Interviewer: The target is a BolA family transcriptional regulator from Halobacteria, possibly one domain of it.

Its sequence: MESQEVSERIESEMPDADVEVVEEDHEDERSDGAHFGVVVVSDGFEGMSRVDRHRAVYDALGEAMGGEIHAVEIRARTHDEAEG

The starting nanobody: EVQLQASGGGLVQPGGSLRLSCAASGITSSDYLMSWYRQAPGKQREVVATIYGPYFLDYQDSVEGRFTISRDMAKNTVYLQMNSLKPEDTAVYFCNAEVSGPPTQNYWGQGTQVTVSS

Computed backbone of the complex, before any changes:
Amino acid sequence: MESQEVSERIESEMPDADVEVVEEDHEDERSDGAHFGVVVVSDGFEGMSRVDRHRAVYDALGEAMGGEIHAVEIRARTHDEAEG
Amino acid sequence: EVQLQASGGGLVQPGGSLRLSCAASGITSSDYLMSWYRQAPGKQREVVATIYGPYFLDYQDSVEGRFTISRDMAKNTVYLQMNSLKPEDTAVYFCNAEVSGPPTQNYWGQGTQVTVSS
Repeated sequence: MESQEVSERIESEMPDADVEVVEEDHEDERSDGAHFGVVVVSDGFEGMSRVDRHRAVYDALGEAMGGEIHAVEIRARTHDEAEG
Repeated sequence: EVQLQASGGGLVQPGGSLRLSCAASGITSSDYLMSWYRQAPGKQREVVATIYGPYFLDYQDSVEGRFTISRDMAKNTVYLQMNSLKPEDTAVYFCNAEVSGPPTQNYWGQGTQVTVSS
């Protein structure tokens, strides 16, 4: 799965979100799936607990989790949290 | 009854390593976030590392690259591998489970002391 597809899945479920995706490990030849660093900035996270923010992003990635995506380092923040 | 049992703390020299464990029992949902927090004397408790499911990770900037959080789904246990330890890492470390629901539920383990001293 490519990093653009990761960002597109998240943006589809969270159209207000600014999403940045970086592929962190591209040299793994065992086909264990991809590792991504993902930053999601959305004011929709305002008032959400940390578990609910993580679940929202996890659900946006859907069935790719555990198969095509092996690991994600995730940061889910509001615009205020990201800038300051 | 939800119970979190943290262990693995100790005394190490700067540059050393420790591995913390947090065994969870009694959580009936797979929809929960596990975190390690730490609290140094006279300071507020702060989040250090977080894992949601087996793959969603987050780290405090000061520990990124040095600490690794992981989860053993079969043992229902979360680990914090702490490498390149520094004196400023000295604190009581607590594991936390945040379970989604109305309302969100938080559970805390007993603290385990980590001391990094030359």

Where is the site?

Designer: Mainly on the target's helical R50 to L61 and its A71 to A76 strand, which pairs with the binder's CDR2 backbone. Numbering is sequential along each chain. All structures and outcomes here are computer predictions, not measurements.

Interviewer: The first candidate is D58E, in CDR2, where aspartate forms a salt bridge with target R75. How would affinity compare?

Designer: Predicted affinity is higher, so this becomes the working design. Glutamate lies against target I74 and R75, hydrogen-bonds to H54 and bridges to R77. Its extra reach probably helps.

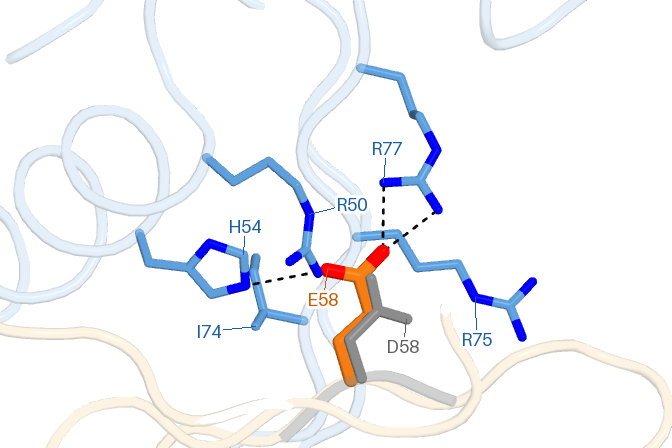
D58E near target H54, R75 and R77, with the old side chain gray, the new orange and the target blue. The close-ups each come from a single predicted structure, whose polar contacts are dashed; the text follows the consensus of the predictions, so the two can differ.

Interviewer: Binder L57 makes backbone hydrogen bonds with target V72 and I74. Can I order L57M without losing binding?

Designer: Yes, predicted binding improves, and M57 is carried forward. The same bonds remain, so the contacts don't explain the gain.

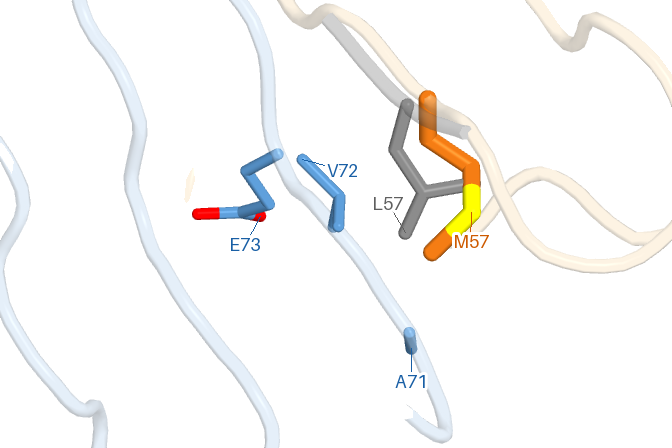
L57M beside target A71, V72 and E73.

Interviewer: Binder E58 meets target H54, I74 and R77. Does E58T favour complex formation?

Designer: The prediction strongly disfavours it. Threonine keeps the H54 bond and adds one to I74's backbone, but loses the salt bridge. Negative charge probably matters among these target arginines.

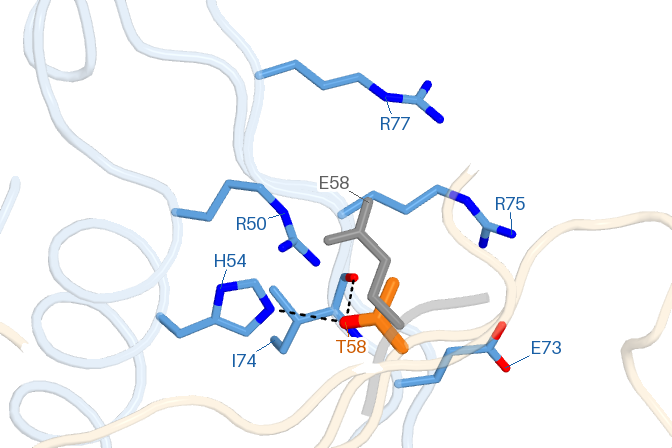
E58T with target H54, I74 and R77.

Interviewer: In CDR3, S100 touches target V51 and hydrogen-bonds to D52 and R55. How would S100A fare?

Designer: It is predicted on par, and serine stays. Alanine keeps only the V51 contact, suggesting those bonds add little.

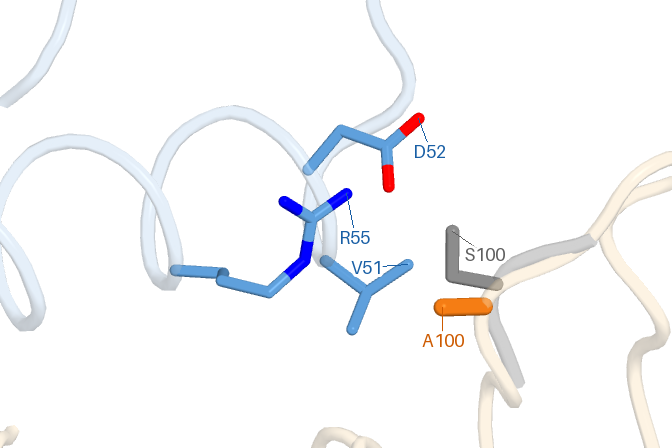
S100A with target V51, D52 and R55.

Interviewer: Where does L33V+M57F+S100I land? In CDR1, L33 touches target R50, V51 and H54; binder M57 pairs with the strand, and S100 meets target V51, D52 and R55.

Designer: Below the working design, by prediction. Valine reaches only target V51, isoleucine only R55, and phenylalanine adds side-chain contact with V72 and E73. Binder S35 loses its bond to target R50, while binder E58 gains a salt bridge there. No single substitution can be blamed.

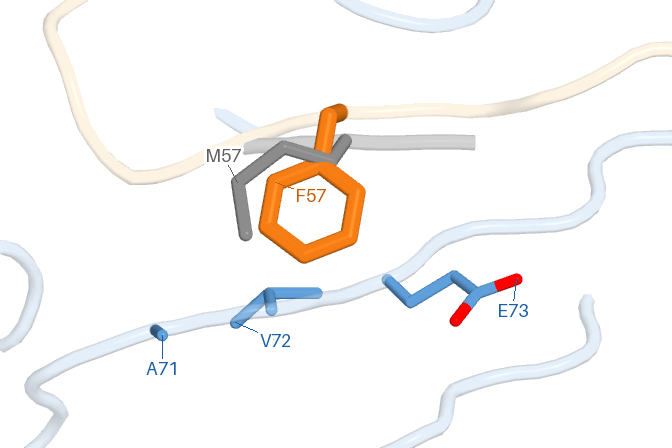
M57F beside target A71, V72 and E73.

Interviewer: In CDR2, F56 nestles among target H54, V57, Y58, M65, V72 and I74. How would affinity compare with F56H?

Designer: Predicted affinity is far lower, with no reliable placement of the binder. This largely hydrophobic pocket probably suits a polar ring poorly.

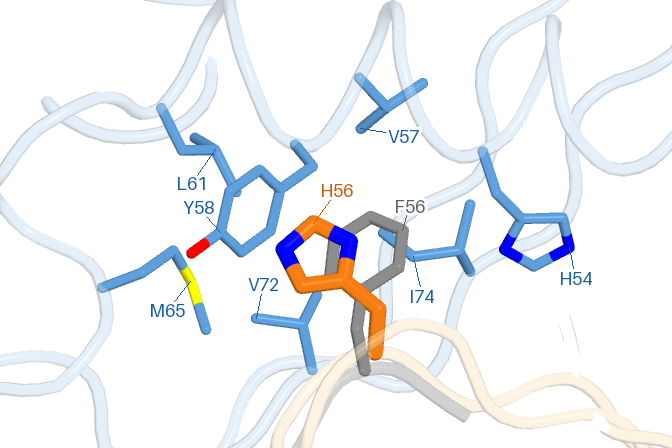
F56H amid target H54, V57, Y58, M65, V72 and I74.

Interviewer: Can I safely order Y55L+F56Y+Y59F? Binder Y55 touches target H70 and A71 and bonds to V72's backbone, binder F56 fills the pocket, and binder Y59 rests on target E73.

Designer: No, predicted binding drops sharply, and the binding geometry is uncertain. Burying tyrosine's hydroxyl could be costly, but the substitutions aren't separated.

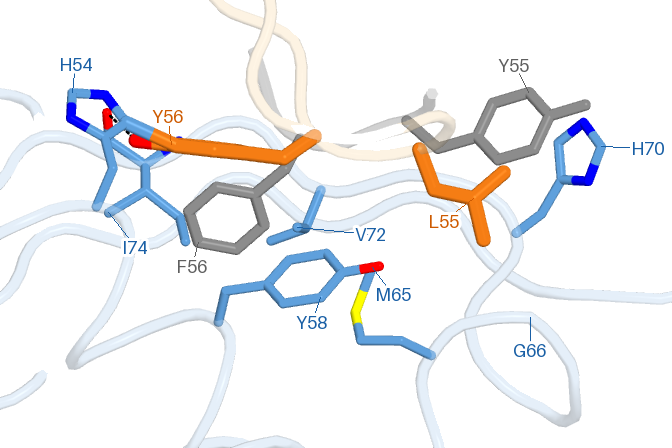
F56Y and Y55L near target Y58, M65, H70 and V72.

Interviewer: Does F56D, replacing that same pocket ring, favour the complex?

Designer: It is disfavoured in the prediction. Aspartate hydrogen-bonds to target H54 but misses V57 and M65, and binder M57 loses its backbone bond to target I74. Charge probably fits poorly here, though the contacts don't explain why histidine fares worse.

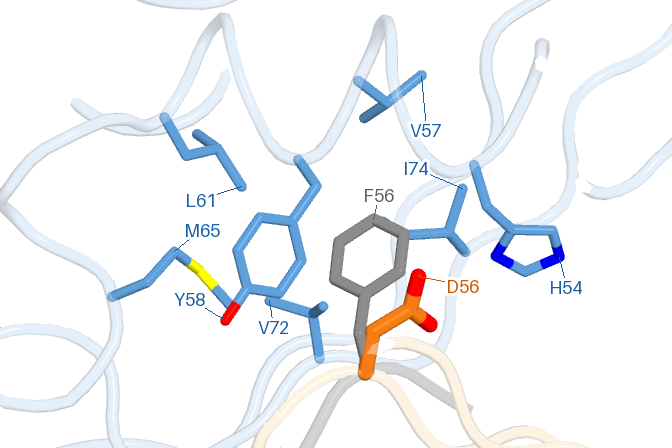
F56D amid target H54, V57, Y58 and M65.

Interviewer: How would L33Y+S35Y+E98W fare? Binder L33 touches target R50, V51 and H54. Binder S35 bonds to R50, and E98, in CDR3, to the R50 and V51 backbone.

Designer: Far worse, the prediction says, with no dependable arrangement. Bulky rings may crowd the start of the target helix, though their individual effects are unknown.

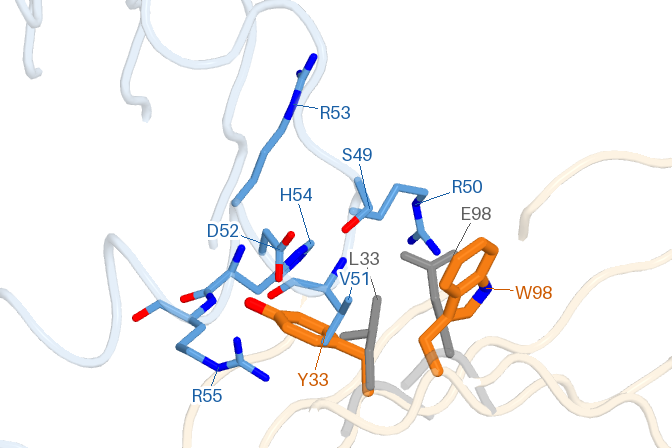
L33Y and E98W laid onto the earlier design's pose, near target R50, V51 and H54.

Interviewer: Where does F56I+E58Y+Y59M land? These replace the pocket ring, the glutamate bridging to target R77, and the tyrosine against target E73.

Designer: Far below in the prediction, without a trustworthy complex. Losing both ring and charge is a plausible cause, but methionine may contribute.

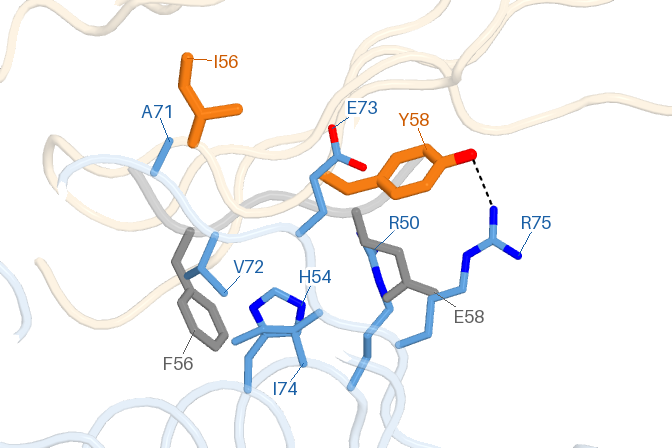
F56I and E58Y near target H54, V72, I74 and R75.

Interviewer: In CDR2, Y52 lies across target V51, H54, R55 and Y58. How would affinity compare with Y52D?

Designer: Predicted affinity is much lower, and no convincing fit emerges. Aspartate probably cannot replace the ring's broad cover of the helix, even with target R55 nearby.

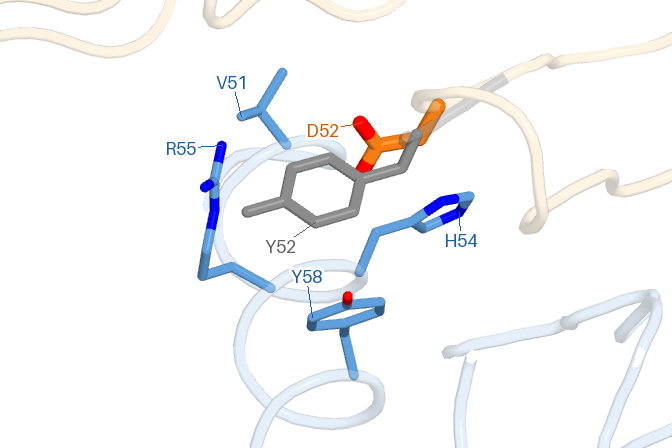
Y52D with target V51, H54, R55 and Y58.

Interviewer: Can I order D31Q+L33A+G53K without losing binding? In CDR1, D31 now grazes target R55, and L33 touches R50, V51 and H54. Binder G53, in CDR2, has no steady partner.

Designer: Yes, binding is predicted to improve, making this the working design. Glutamine brushes target V51 and R55, alanine keeps only V51, and lysine lies against Y58. Binder S35 loses its R50 bond, binder T50 gains contact with target H54, and binder E58 switches its salt bridge from target R77 to R50. Lysine's contact or the room left by alanine may help, but similar shifts accompanied L33V+M57F+S100I, so the credit stays with the set.

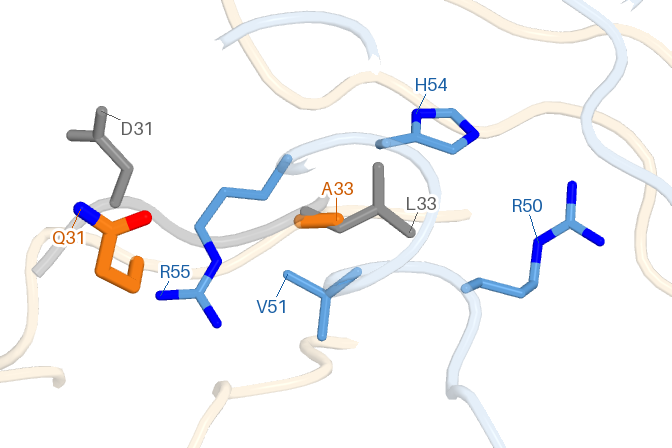
L33A and D31Q near target R50, V51, H54 and R55.

Interviewer: Binder E98 touches target V51 and hydrogen-bonds to the R50 and V51 backbone. Does E98N favour the complex?

Designer: It is heavily disfavoured in the prediction. Asparagine still touches V51 but loses the bonds, and binder T104 leaves target S49. Glutamate probably caps the helix's exposed backbone amides, which a shorter, neutral side chain does poorly.

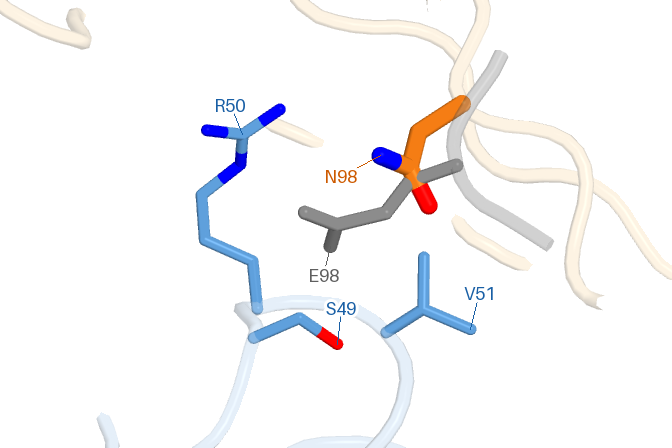
E98N with target S49, R50 and V51.

Interviewer: How would F56L fare, replacing the ring between the target's helix and strand?

Designer: Worse, as predicted binding goes. Leucine keeps target H54, Y58, V72 and I74 but misses V57 and M65. Hydrophobicity alone seems insufficient.

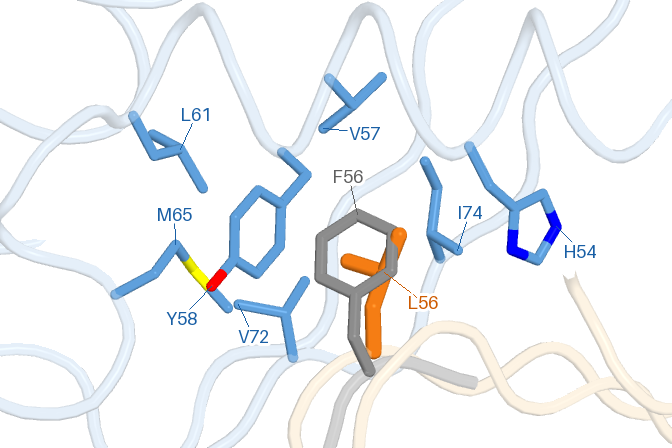
F56L amid target V57, Y58, M65 and I74.

Interviewer: And where does F56I alone land, in that same pocket?

Designer: Below the working design in the prediction. Isoleucine reaches target M65 but not V57, and binder Y55 shifts away from target H70 and A71. A flat ring probably fills the space better than a branched chain.

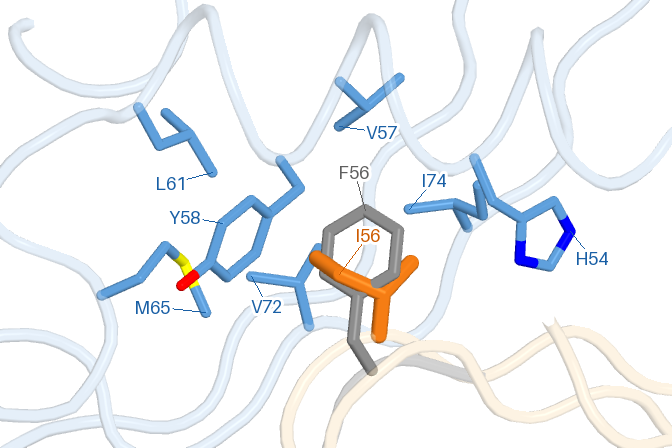
F56I amid target V57, Y58, M65 and V72.

Interviewer: How would affinity compare with Y52E+F56Y+Y59Q? Those binder rings meet the target's helix, pocket and E73, respectively.

Designer: Predicted affinity is far lower, with the binder's position unresolved. That echoes Y52D, though any of these substitutions could contribute.

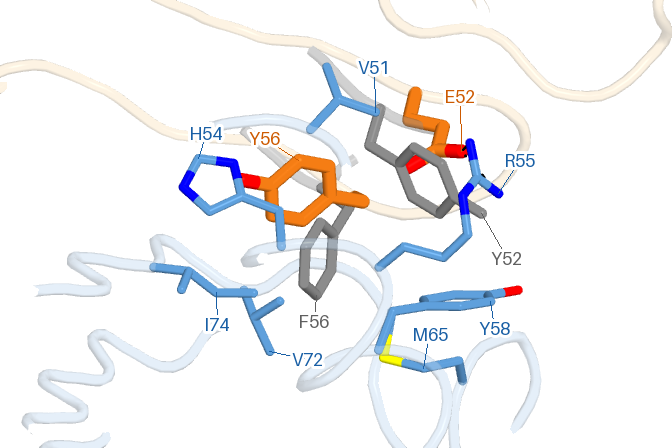
F56Y and Y52E near target V51, H54, R55, Y58 and V72.

Interviewer: Which design comes out best overall?

Designer: The one carrying D31Q+L33A+G53K+L57M+D58E. It is predicted to bind far better than the start, with moderate confidence in its interface.

Its sequence: EVQLQASGGGLVQPGGSLRLSCAASGITSSQYAMSWYRQAPGKQREVVATIYKPYFMEYQDSVEGRFTISRDMAKNTVYLQMNSLKPEDTAVYFCNAEVSGPPTQNYWGQGTQVTVSS

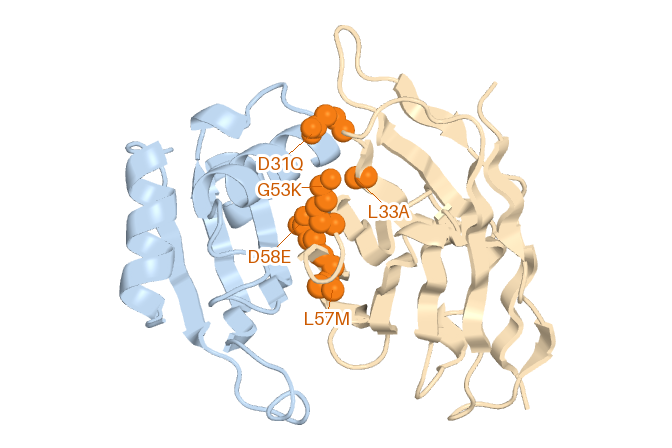
The whole final complex, target pale blue and binder pale orange, with side chains that differ from the start as orange spheres.

Interviewer: What does this target want from a binder?

Designer: The predictions favour phenylalanine at binder position 56 for the hydrophobic pocket, tyrosine at 52 across the helix, glutamate at 98 for the helix's start, and glutamate at 58 within reach of target arginines. They favour methionine over leucine at 57, with CDR2's backbone paired to target V72 and I74. Q31, A33 and K53 on the binder are supported only together, while position 100 tolerates alanine.

They argue against polar or branched replacements at binder position 56, an acid at 52, short neutral side chains at 58 or 98, and bulky rings at 33, 35 and 98 together.